# Mutations in a minibinder against phosphoribosyl-ATP diphosphatase

The target is a bacterial phosphoribosyl-ATP diphosphatase.

Target sequence: MTNFEKVRLFMKTYGQEVKDKAGFSDAKTNKLRIDLIKEELEELTEAMQDENLLEVADALTDILYVTYGAGHAFGIDLDKCFEEVQNSNMSKLGEDGKPIYNEAGKVMKGPNYFKPDLSKYLN

Starting binder sequence: SLRRRVEQIARMPDRFEAVRALAALRAEVRADARRARRSGGRGARYTPRERRIAKRQMREVRRLMW

Predicted starting complex, target first:
């Protein structure tokens, strides 16, 4: 099971809404999902300020968990979305299969680059 | 007490309200900790132990809101 699938199991087990088709939820659920992510980001910020690596690991893991929760609440397959973005990022490679950099060390787009298209997963 | 305040939030029937209440309490506890560090403890409302326990408890309750 992927992490996204594990979060789906948790949500179904505890009676949380899991959408099978992409779409916004009701206003309370939409705001709850935003607020959950905001709170975990605040925890990460505090953990970084405290230089507490264990708390950083906790906060980062919780950010992943609540982000996947939002994906299920909106019926967005984040495993497929993540793979699309990953494939796009790796398509920046040059024809020789190597990264291309500019003078500042920024990764440039090779000739086979394509933008990610997430609309395929919102139907 | 901090413990009792967290327990009251855990029993709130509305998850949205509970998450907002937890956010406010987290901010309060953080502000108290910063005051204690800068002033050697003067004017702090809570002990370091109370803050540590409450922080752990708030995380556990927040995980129930997922």
């Amino acid at each position: 099971m992927t992490n996204f699938e594990k979060v789906r199991l948790f949500m179904k087990t505890y009676g949380q809404e899991v959408k099978d088709k992409a779409g916004f939820s009701d206003a309370k659920t939409n705001k709850l999902r935003i607020d959950l992510i905001k709170e975990e980001l605040e925890e990460l910020t505090e953990a970084m300020q405290d230089e507490n690596l264990l708390e950083v690991a906790d906060a980062l893991t919780d950010i992943l968990y609540v982000t996947y929760g939002a994906g299920h609440a909106f019926g967005i397959d984040l495993d497929k979305c993540f793979e699309e973005v990953q494939n796009s990022n790796m398509s920046k490679l040059g024809e020789d299969g190597k990264p291309i950099y500019n003078e500042a060390g920024k990764v440039m787009k090779g000739p086979n680059y394509f933008k990610p298209d997430l609309s395929k997963y919102l139907n | 007490s901090l413990r009792r305040r967290v327990e009251q939030i855990a029993r709130m029937p509305d998850r949205f309200e509970a998450v907002r209440a937890l956010a406010a309490l987290r901010a309060e506890v953080r502000a108290d900790a910063r005051r204690a560090r800068r002033s050697g403890g003067r004017g702090a409302r809570y002990t370091p132990r109370e803050r540590r326990i409450a922080k752990r408890q708030m995380r556990e309750v927040r995980r129930l809101m997922w």

All structures and binding outcomes here are computed predictions, with no measurements behind them.

1. D14E+W66F alters two loop residues of the starting binder. Asp14 forms a salt bridge with target Lys28, while the C-terminal Trp66 rests against target Leu36, Asp62, Tyr65 and Val66. Relative to the start, the variant is predicted to be a better binder, and it becomes the current lead. Glu14 gives up the salt bridge. Phe66 keeps the packing and a backbone hydrogen bond to target Arg33, and also reaches target Glu40. The smaller ring may fit this site better, though the two mutations cannot be judged separately.

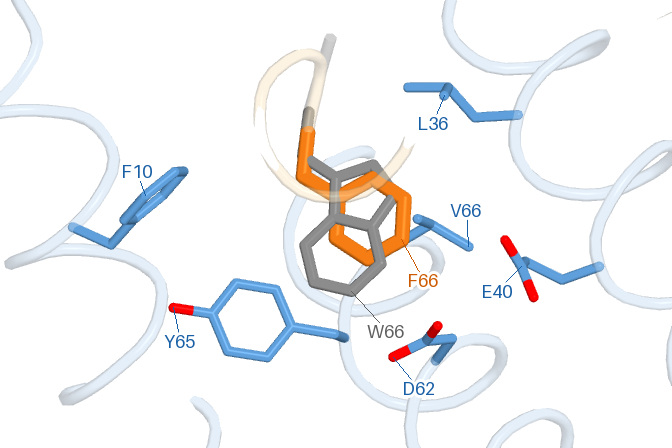
W66F is shown with the old side chain in gray, the new one in orange, and target residues including Leu36, Tyr65 and Val66 in blue. Dashes in these pictures mark polar contacts in a single prediction; only those that persist from model to model count as bonds in the text.

2. Q8E+F16Y changes Gln8 in the binder's first helix, which has no lasting target contact, and Phe16 in its second, which lies against target Lys31 and Leu32. The predicted effect on binding is favorable, and both mutations are carried forward. Glu8 stays out of contact, while Tyr16 lies against target Lys28 and Leu32. A ring with a polar tip may suit this lysine-bearing edge, but no new hydrogen bond from it explains the gain.

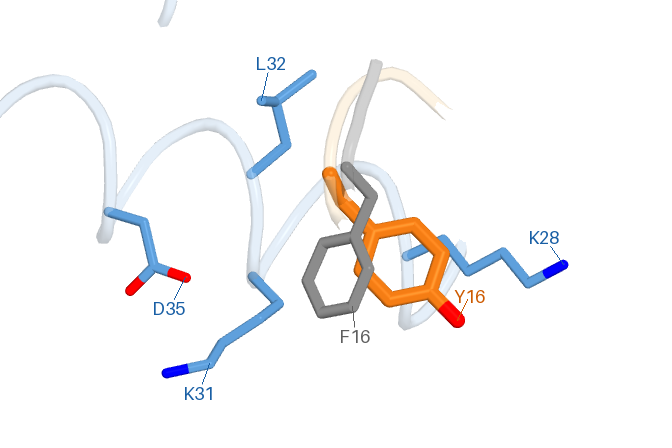
F16Y is shown beside target Lys28, Lys31, Leu32 and Asp35.

3. R15P+R30Q+R35L falls within the second helix. Binder Arg15 hydrogen-bonds to target Gln16 and leans on Leu32, binder Arg30 engages target Glu46, Gln49 and Asp50, and binder Arg35 has no regular partner. Predicted affinity stands below that of the current lead. Pro15 only grazes Leu32, Gln30 retains just the packing against Glu46, and Leu35 remains free. The lost polar contacts are a plausible cause.

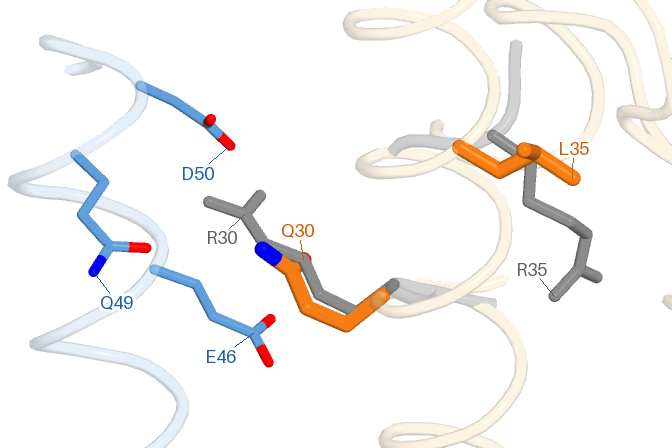
R30Q+R35L is shown with target Glu46, Gln49 and Asp50.

4. E14D+R15Y replaces binder Glu14, which brushes target Lys28, and Arg15, the partner of target Gln16 and Leu32. Per the model, the pair probably impairs recognition severely. Asp14 regains its salt bridge to Lys28, and Tyr15 holds Leu32 but loses Gln16. Binder Lys55 also loses its bridges to target Glu43 and Glu46. The recovered bridge apparently cannot offset these losses.

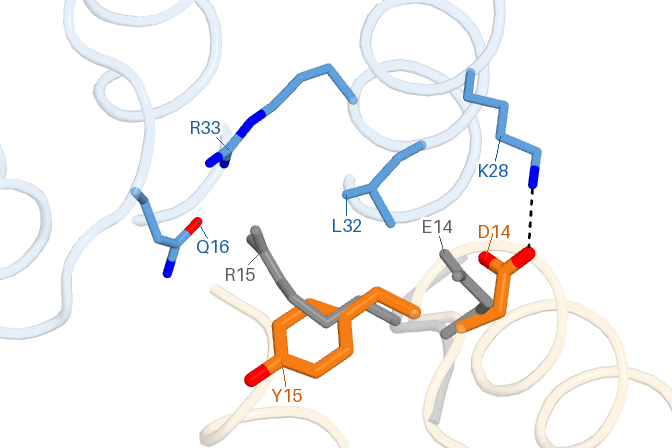
E14D+R15Y is shown with target Gln16, Lys28, Leu32 and Arg33.

5. R63Y+F66V changes the binder's C-terminal end. Arg63, in the third helix, pairs with target Asp58 and Asp62, and Phe66 sits among target Phe10, Leu36, Asp62, Tyr65 and Val66. Following these mutations, the complex is predicted to be far less stable. Tyr63 meets Phe10 instead of the aspartates, Val66 lies against target Phe10, Met11 and Tyr65, and the binder shifts position. Removing a charge and a large ring together probably loosens this end's anchorage.

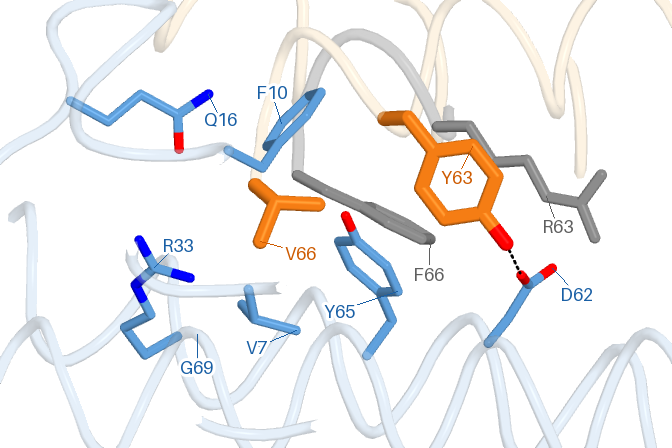
R63Y+F66V is shown with target residues including Phe10, Gln16, Arg33, Asp62 and Tyr65.

6. R30I+R63N replaces binder Arg30, which contacts target Glu46, Gln49 and Asp50, and binder Arg63, which bridges target Asp58 and Asp62. Carrying both, the binder is expected to interact far more weakly than the current lead. The variant cannot be placed reliably on the target, so its contacts are unknown. Losing positive charge opposite two acidic patches is a reasonable suspect.

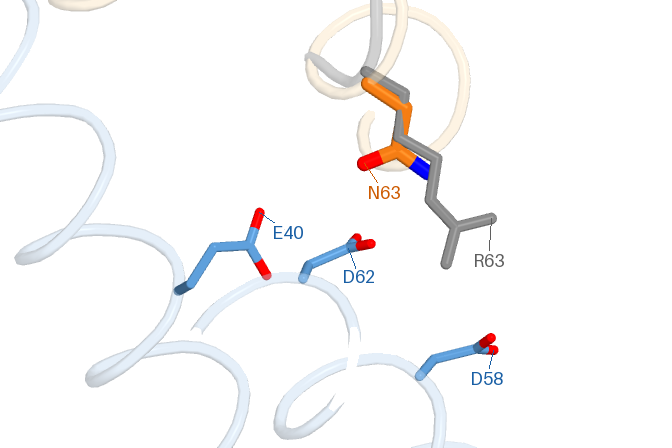
R63N is shown near target Glu40, Asp58 and Asp62, with the variant superimposed on the earlier design's pose.

7. R30Q+F66Y exchanges binder Arg30, salt-bridged to target Asp50, and adds a hydroxyl to the ring lying among target Phe10, Leu36 and Tyr65. Relative to the current lead, this makes a poorer predicted binder. Gln30 hydrogen-bonds to target Glu46, and Tyr66 keeps its packing while bonding to target Glu40. However, the Asp50 bridge disappears, as does the one from binder Arg26 to Glu46. Neutral hydrogen bonds seem an inadequate substitute for charge pairing here.

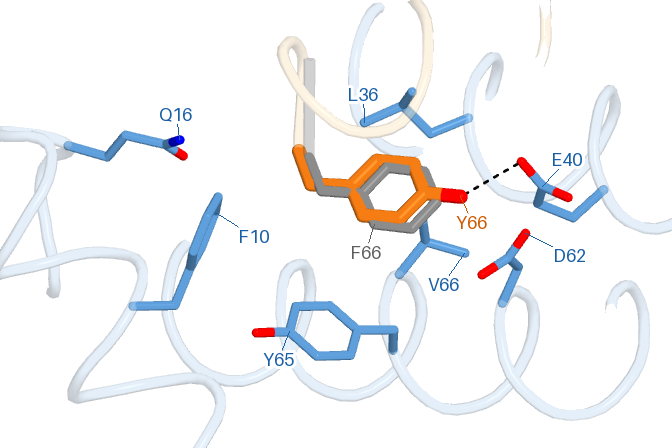
F66Y is shown among target residues including Phe10, Leu36, Glu40 and Tyr65.

8. K55E+M65Y lies in the third helix, where Lys55 pairs with target Glu43 and Glu46 and Met65 skims target Leu36. The computed effect on binding is strongly unfavorable. Glu55 now places a negative charge beside those same glutamates, while Tyr65 makes only glancing contact with target Gln16 and Leu36. Turning attraction into repulsion is the likelier explanation.

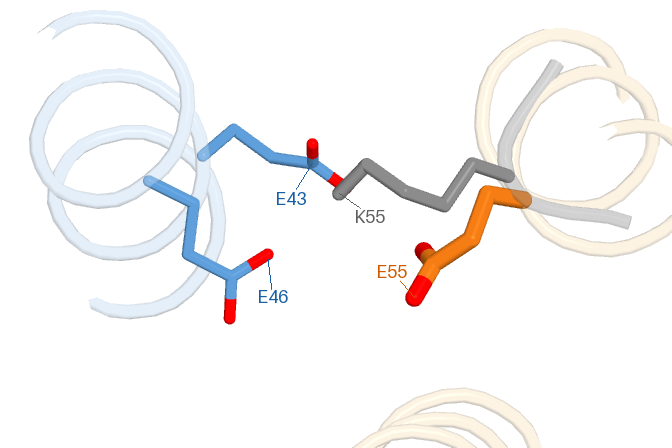
K55E is shown opposite target Glu43 and Glu46.

9. Y16F+F66W restores two starting residues. Binder Tyr16 lies against target Lys28 and Leu32, and Phe66 occupies the pocket around target Leu36 and Tyr65. Predicted affinity stands far below that of the current lead. Phe16 keeps only Lys28, Trp66 touches the same residues as Phe66, and binder Lys55 loses its bridge to target Glu43. The result agrees with variants 1 and 2, although these modest contact changes do not explain its size.

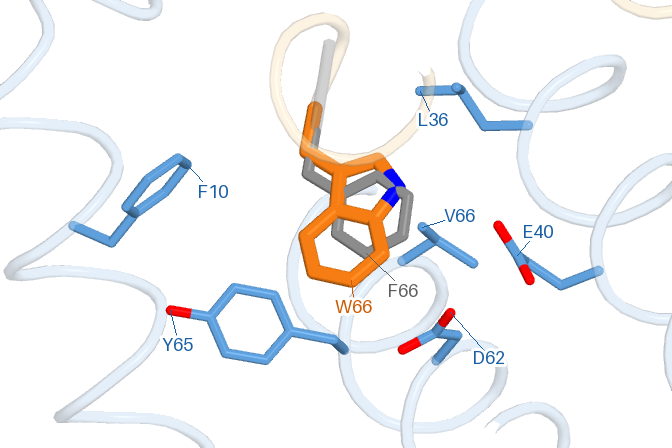
F66W is shown among target Phe10, Leu36, Glu40, Asp62, Tyr65 and Val66.

10. A33R+V61T+M65F changes Ala33 in the second helix and Val61 in the third, neither in sustained contact with the target, along with Met65, which skims target Leu36. Per the model, the variant probably enhances recognition, and it becomes the current lead. The binder's new Arg33 forms salt bridges with target Glu46 and Asp50, and nearby binder Arg26 and Arg30 rearrange among the target's glutamates. Thr61 stays free and Phe65 makes only light contact, so the added charge is the most plausible contributor.

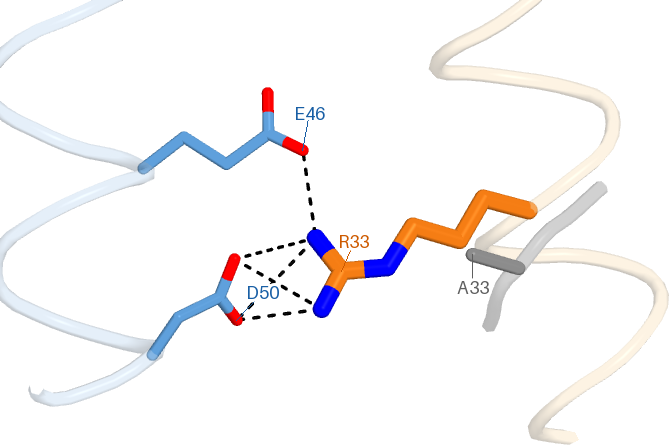
A33R is shown with target Glu46 and Asp50.

11. R15Y+R33Y+R63K replaces three binder arginines: Arg15 bonds to target Gln16, Arg33 to target Glu46 and Asp50, and Arg63 to target Asp58 and Asp62. The resulting complex is predicted to be much less stable. Tyr15 retains only target Leu32, Tyr33 scarcely reaches Asp50, and Lys63 brushes target Phe10 and Asp62 without a salt bridge. Arginine's reach and broad guanidinium group may matter at position 63 beyond its charge, but all three losses could contribute.

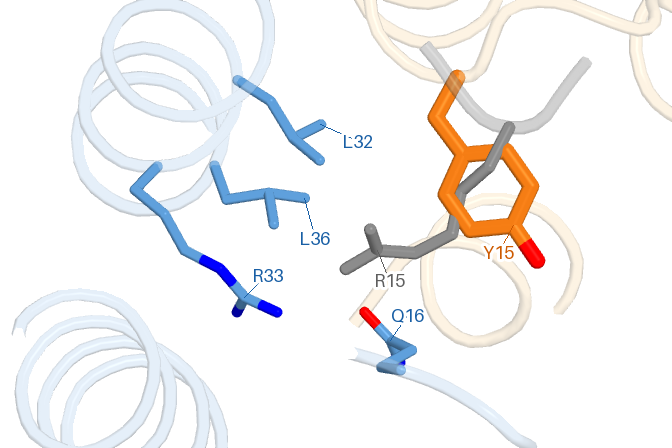
R15Y is shown beside target Gln16, Leu32, Arg33 and Leu36.

12. R15H+V19A+A23E runs along one face of the second helix. Arg15 contacts target Gln16 and Leu32, Val19 sits on target Leu32 and Leu36, and Ala23 just reaches target Glu39. With these mutations, the modelled interaction is weaker than the current lead's. His15 has no persistent partner, Ala19 only grazes Leu32, and Glu23 lies near target Asp35 and Glu39. Reduced hydrophobic contact and added repulsion probably combine with the lost hydrogen bond.

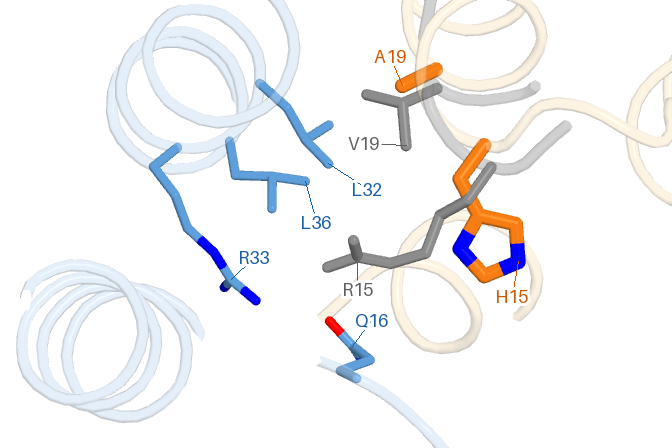
R15H+V19A is shown with target Gln16, Leu32, Arg33 and Leu36.

13. R30N+R59Y affects both contacting helices. In the current lead, Arg30 bridges target Glu39, Glu43 and Glu46, and Arg59 bridges target Glu40, Glu43 and Asp62. By comparison, the variant is predicted to be a far poorer binder. Asn30 hydrogen-bonds to Glu46, Tyr59 hardly meets Glu43, and binder Arg33 loses its bridge to Glu46. Neutral side chains seem unable to sustain the charge network at the center of the interface.

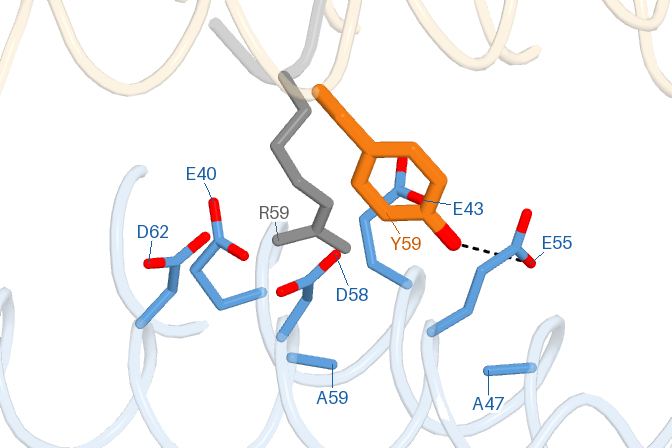
R59Y is shown with target residues including Glu40, Glu43, Asp58 and Asp62.

14. R15L+K55R changes binder Arg15, which contacts target Gln16 and Leu32, and binder Lys55, now paired with target Glu55. The predicted effect on binding is unfavorable. Arg55 keeps that partner and adds bridges to target Glu43, Glu46 and Asp50, whereas Leu15 keeps only Leu32. Losing Gln16 may outweigh the new bridges, which perhaps add little because other binder arginines already serve those carboxylates.

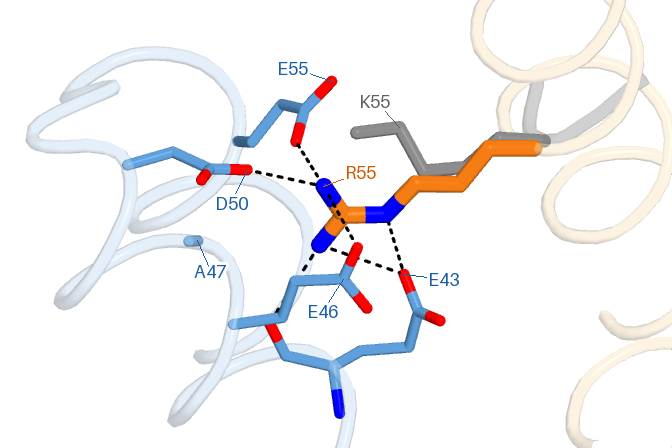
K55R is shown with target Glu43, Glu46, Ala47, Asp50 and Glu55.

15. R30E+F66L replaces binder Arg30, paired with target Glu39, Glu43 and Glu46, and binder Phe66, seated against target residues including Leu36, Tyr65 and Val66. Afterward, the computed complex is far less stable. Glu30 faces the like charge of Glu46, and Leu66 packs only against target Phe10 and Tyr65, its backbone bonding to target Gln16 instead of target Arg33. Repulsion and an incompletely filled pocket probably both count.

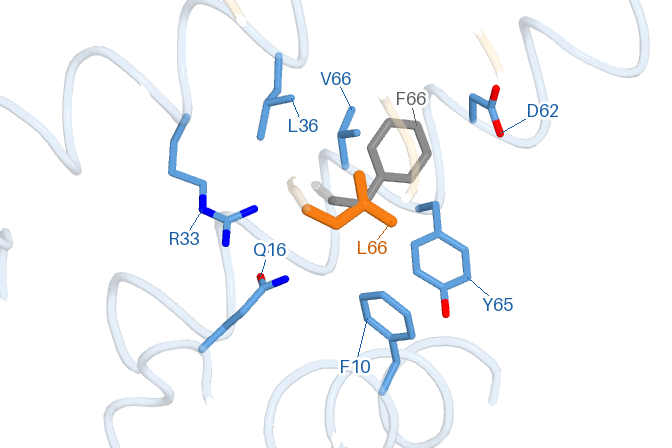
F66L is shown among target residues including Phe10, Gln16, Leu36 and Tyr65.

16. R33A+K55R changes binder Arg33, which bridges target Glu46 and Asp50, and binder Lys55, which bridges target Glu55. Carrying this pair, the binder is predicted to interact much more weakly than the current lead. Ala33 falls out of contact, and binder Arg30 loses its bridges to target Glu39 and Glu43. Arg55 picks up Glu43, Glu46 and Asp50, yet apparently cannot stand in for binder Arg33. Both the placement of charge and its overall reduction may matter.

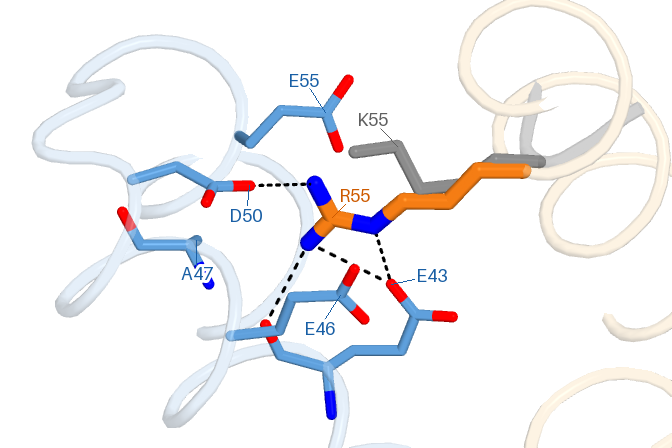
K55R is shown facing target Glu43, Glu46, Ala47, Asp50 and Glu55.

17. R30F+R59L puts hydrophobic residues in place of binder Arg30 and Arg59, which between them bridge target Glu39, Glu40, Glu43, Glu46 and Asp62. Relative to the current lead, this makes a far poorer binder in the prediction. Phe30 rests on Glu46, Leu59 only skims Glu40 and Asp62, and binder Arg26 and Arg62 also lose bridges. As variant 13 suggests, bulk seems no replacement for charge against these carboxylates.

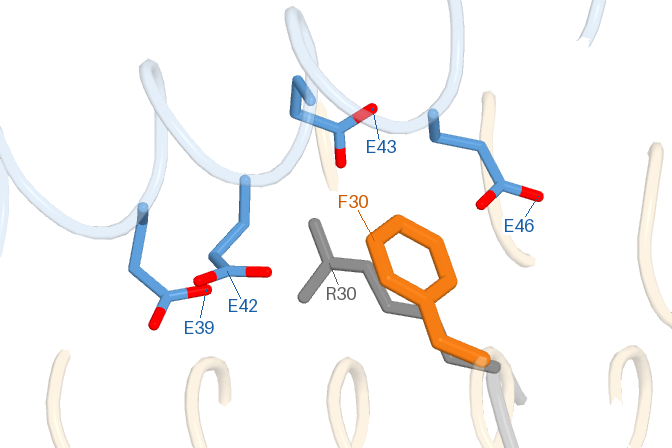
R30F is shown beside target Glu39, Glu42, Glu43 and Glu46.

18. Y16F+R33T alters binder Tyr16, which lies across target Lys28, Lys31 and Leu32, and binder Arg33, the partner of target Glu46 and Asp50. The modelled effect on binding is strongly unfavorable. Phe16 retains only Lys31, and Thr33 has no lasting contact. Taken with variants 9 and 16, this suggests that both the tyrosine and the arginine help, though neither is tested alone.

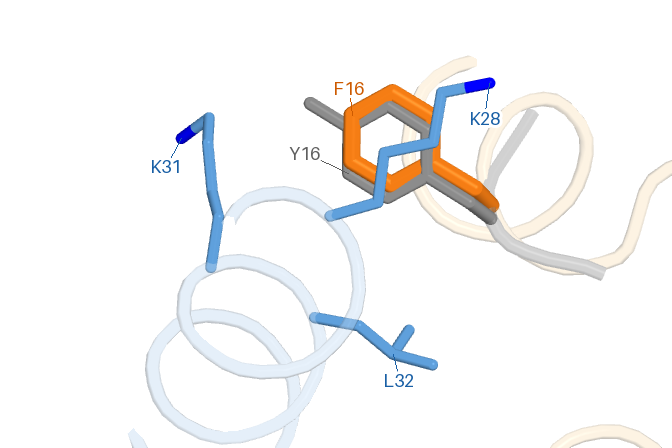
Y16F is shown with target Lys28, Lys31 and Leu32.

The best design overall is variant 10, which carries Q8E+D14E+F16Y+A33R+V61T+M65F+W66F. It is predicted to bind far better than the start, and its interface is modelled with confidence.

Final binder sequence: SLRRRVEEIARMPERYEAVRALAALRAEVRADRRRARRSGGRGARYTPRERRIAKRQMRETRRLFF

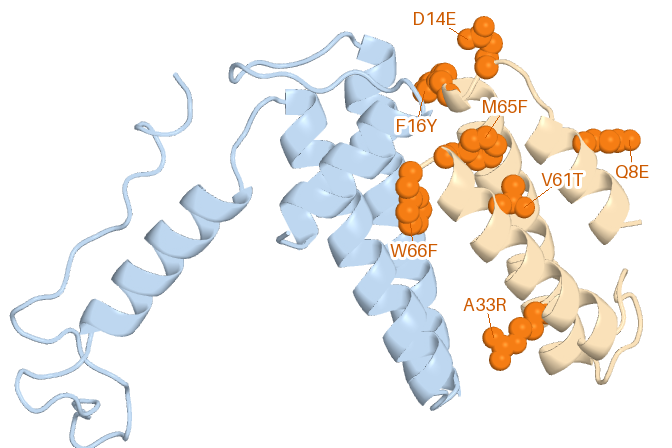
The whole final complex is shown with the target in pale blue, the binder in pale orange, and side chains that differ from the start as orange spheres.

Because every variant combines mutations, preferences at single positions remain inferences. Above all, the predictions favor arginines spread along the target's acidic helical face. Binder Arg26, Arg30 and Arg33 together cover target Glu39, Glu43, Glu46 and Asp50. From the third helix, Arg59, Arg62 and Arg63 extend this network to target Glu40, Asp58 and Asp62. The case for Arg26 and Arg62 rests on contacts alone, since neither is mutated. Binder position 55 appears best left as lysine, as neither variant with arginine there improves predicted binding despite the extra salt bridges.

Beside this charged region, the predictions favor phenylalanine at binder position 66, in the pocket lined by target Phe10, Leu36, Tyr65 and Val66. They also favor keeping binder Val19 on the target's leucines, Tyr16 against target Lys28, Lys31 and Leu32, and Arg15 bonded to target Gln16, even with the like charge of target Arg33 nearby. They disfavor acidic residues at binder positions 23, 30 and 55, neutral replacements for the interface arginines, and smaller aliphatic side chains in place of the terminal ring.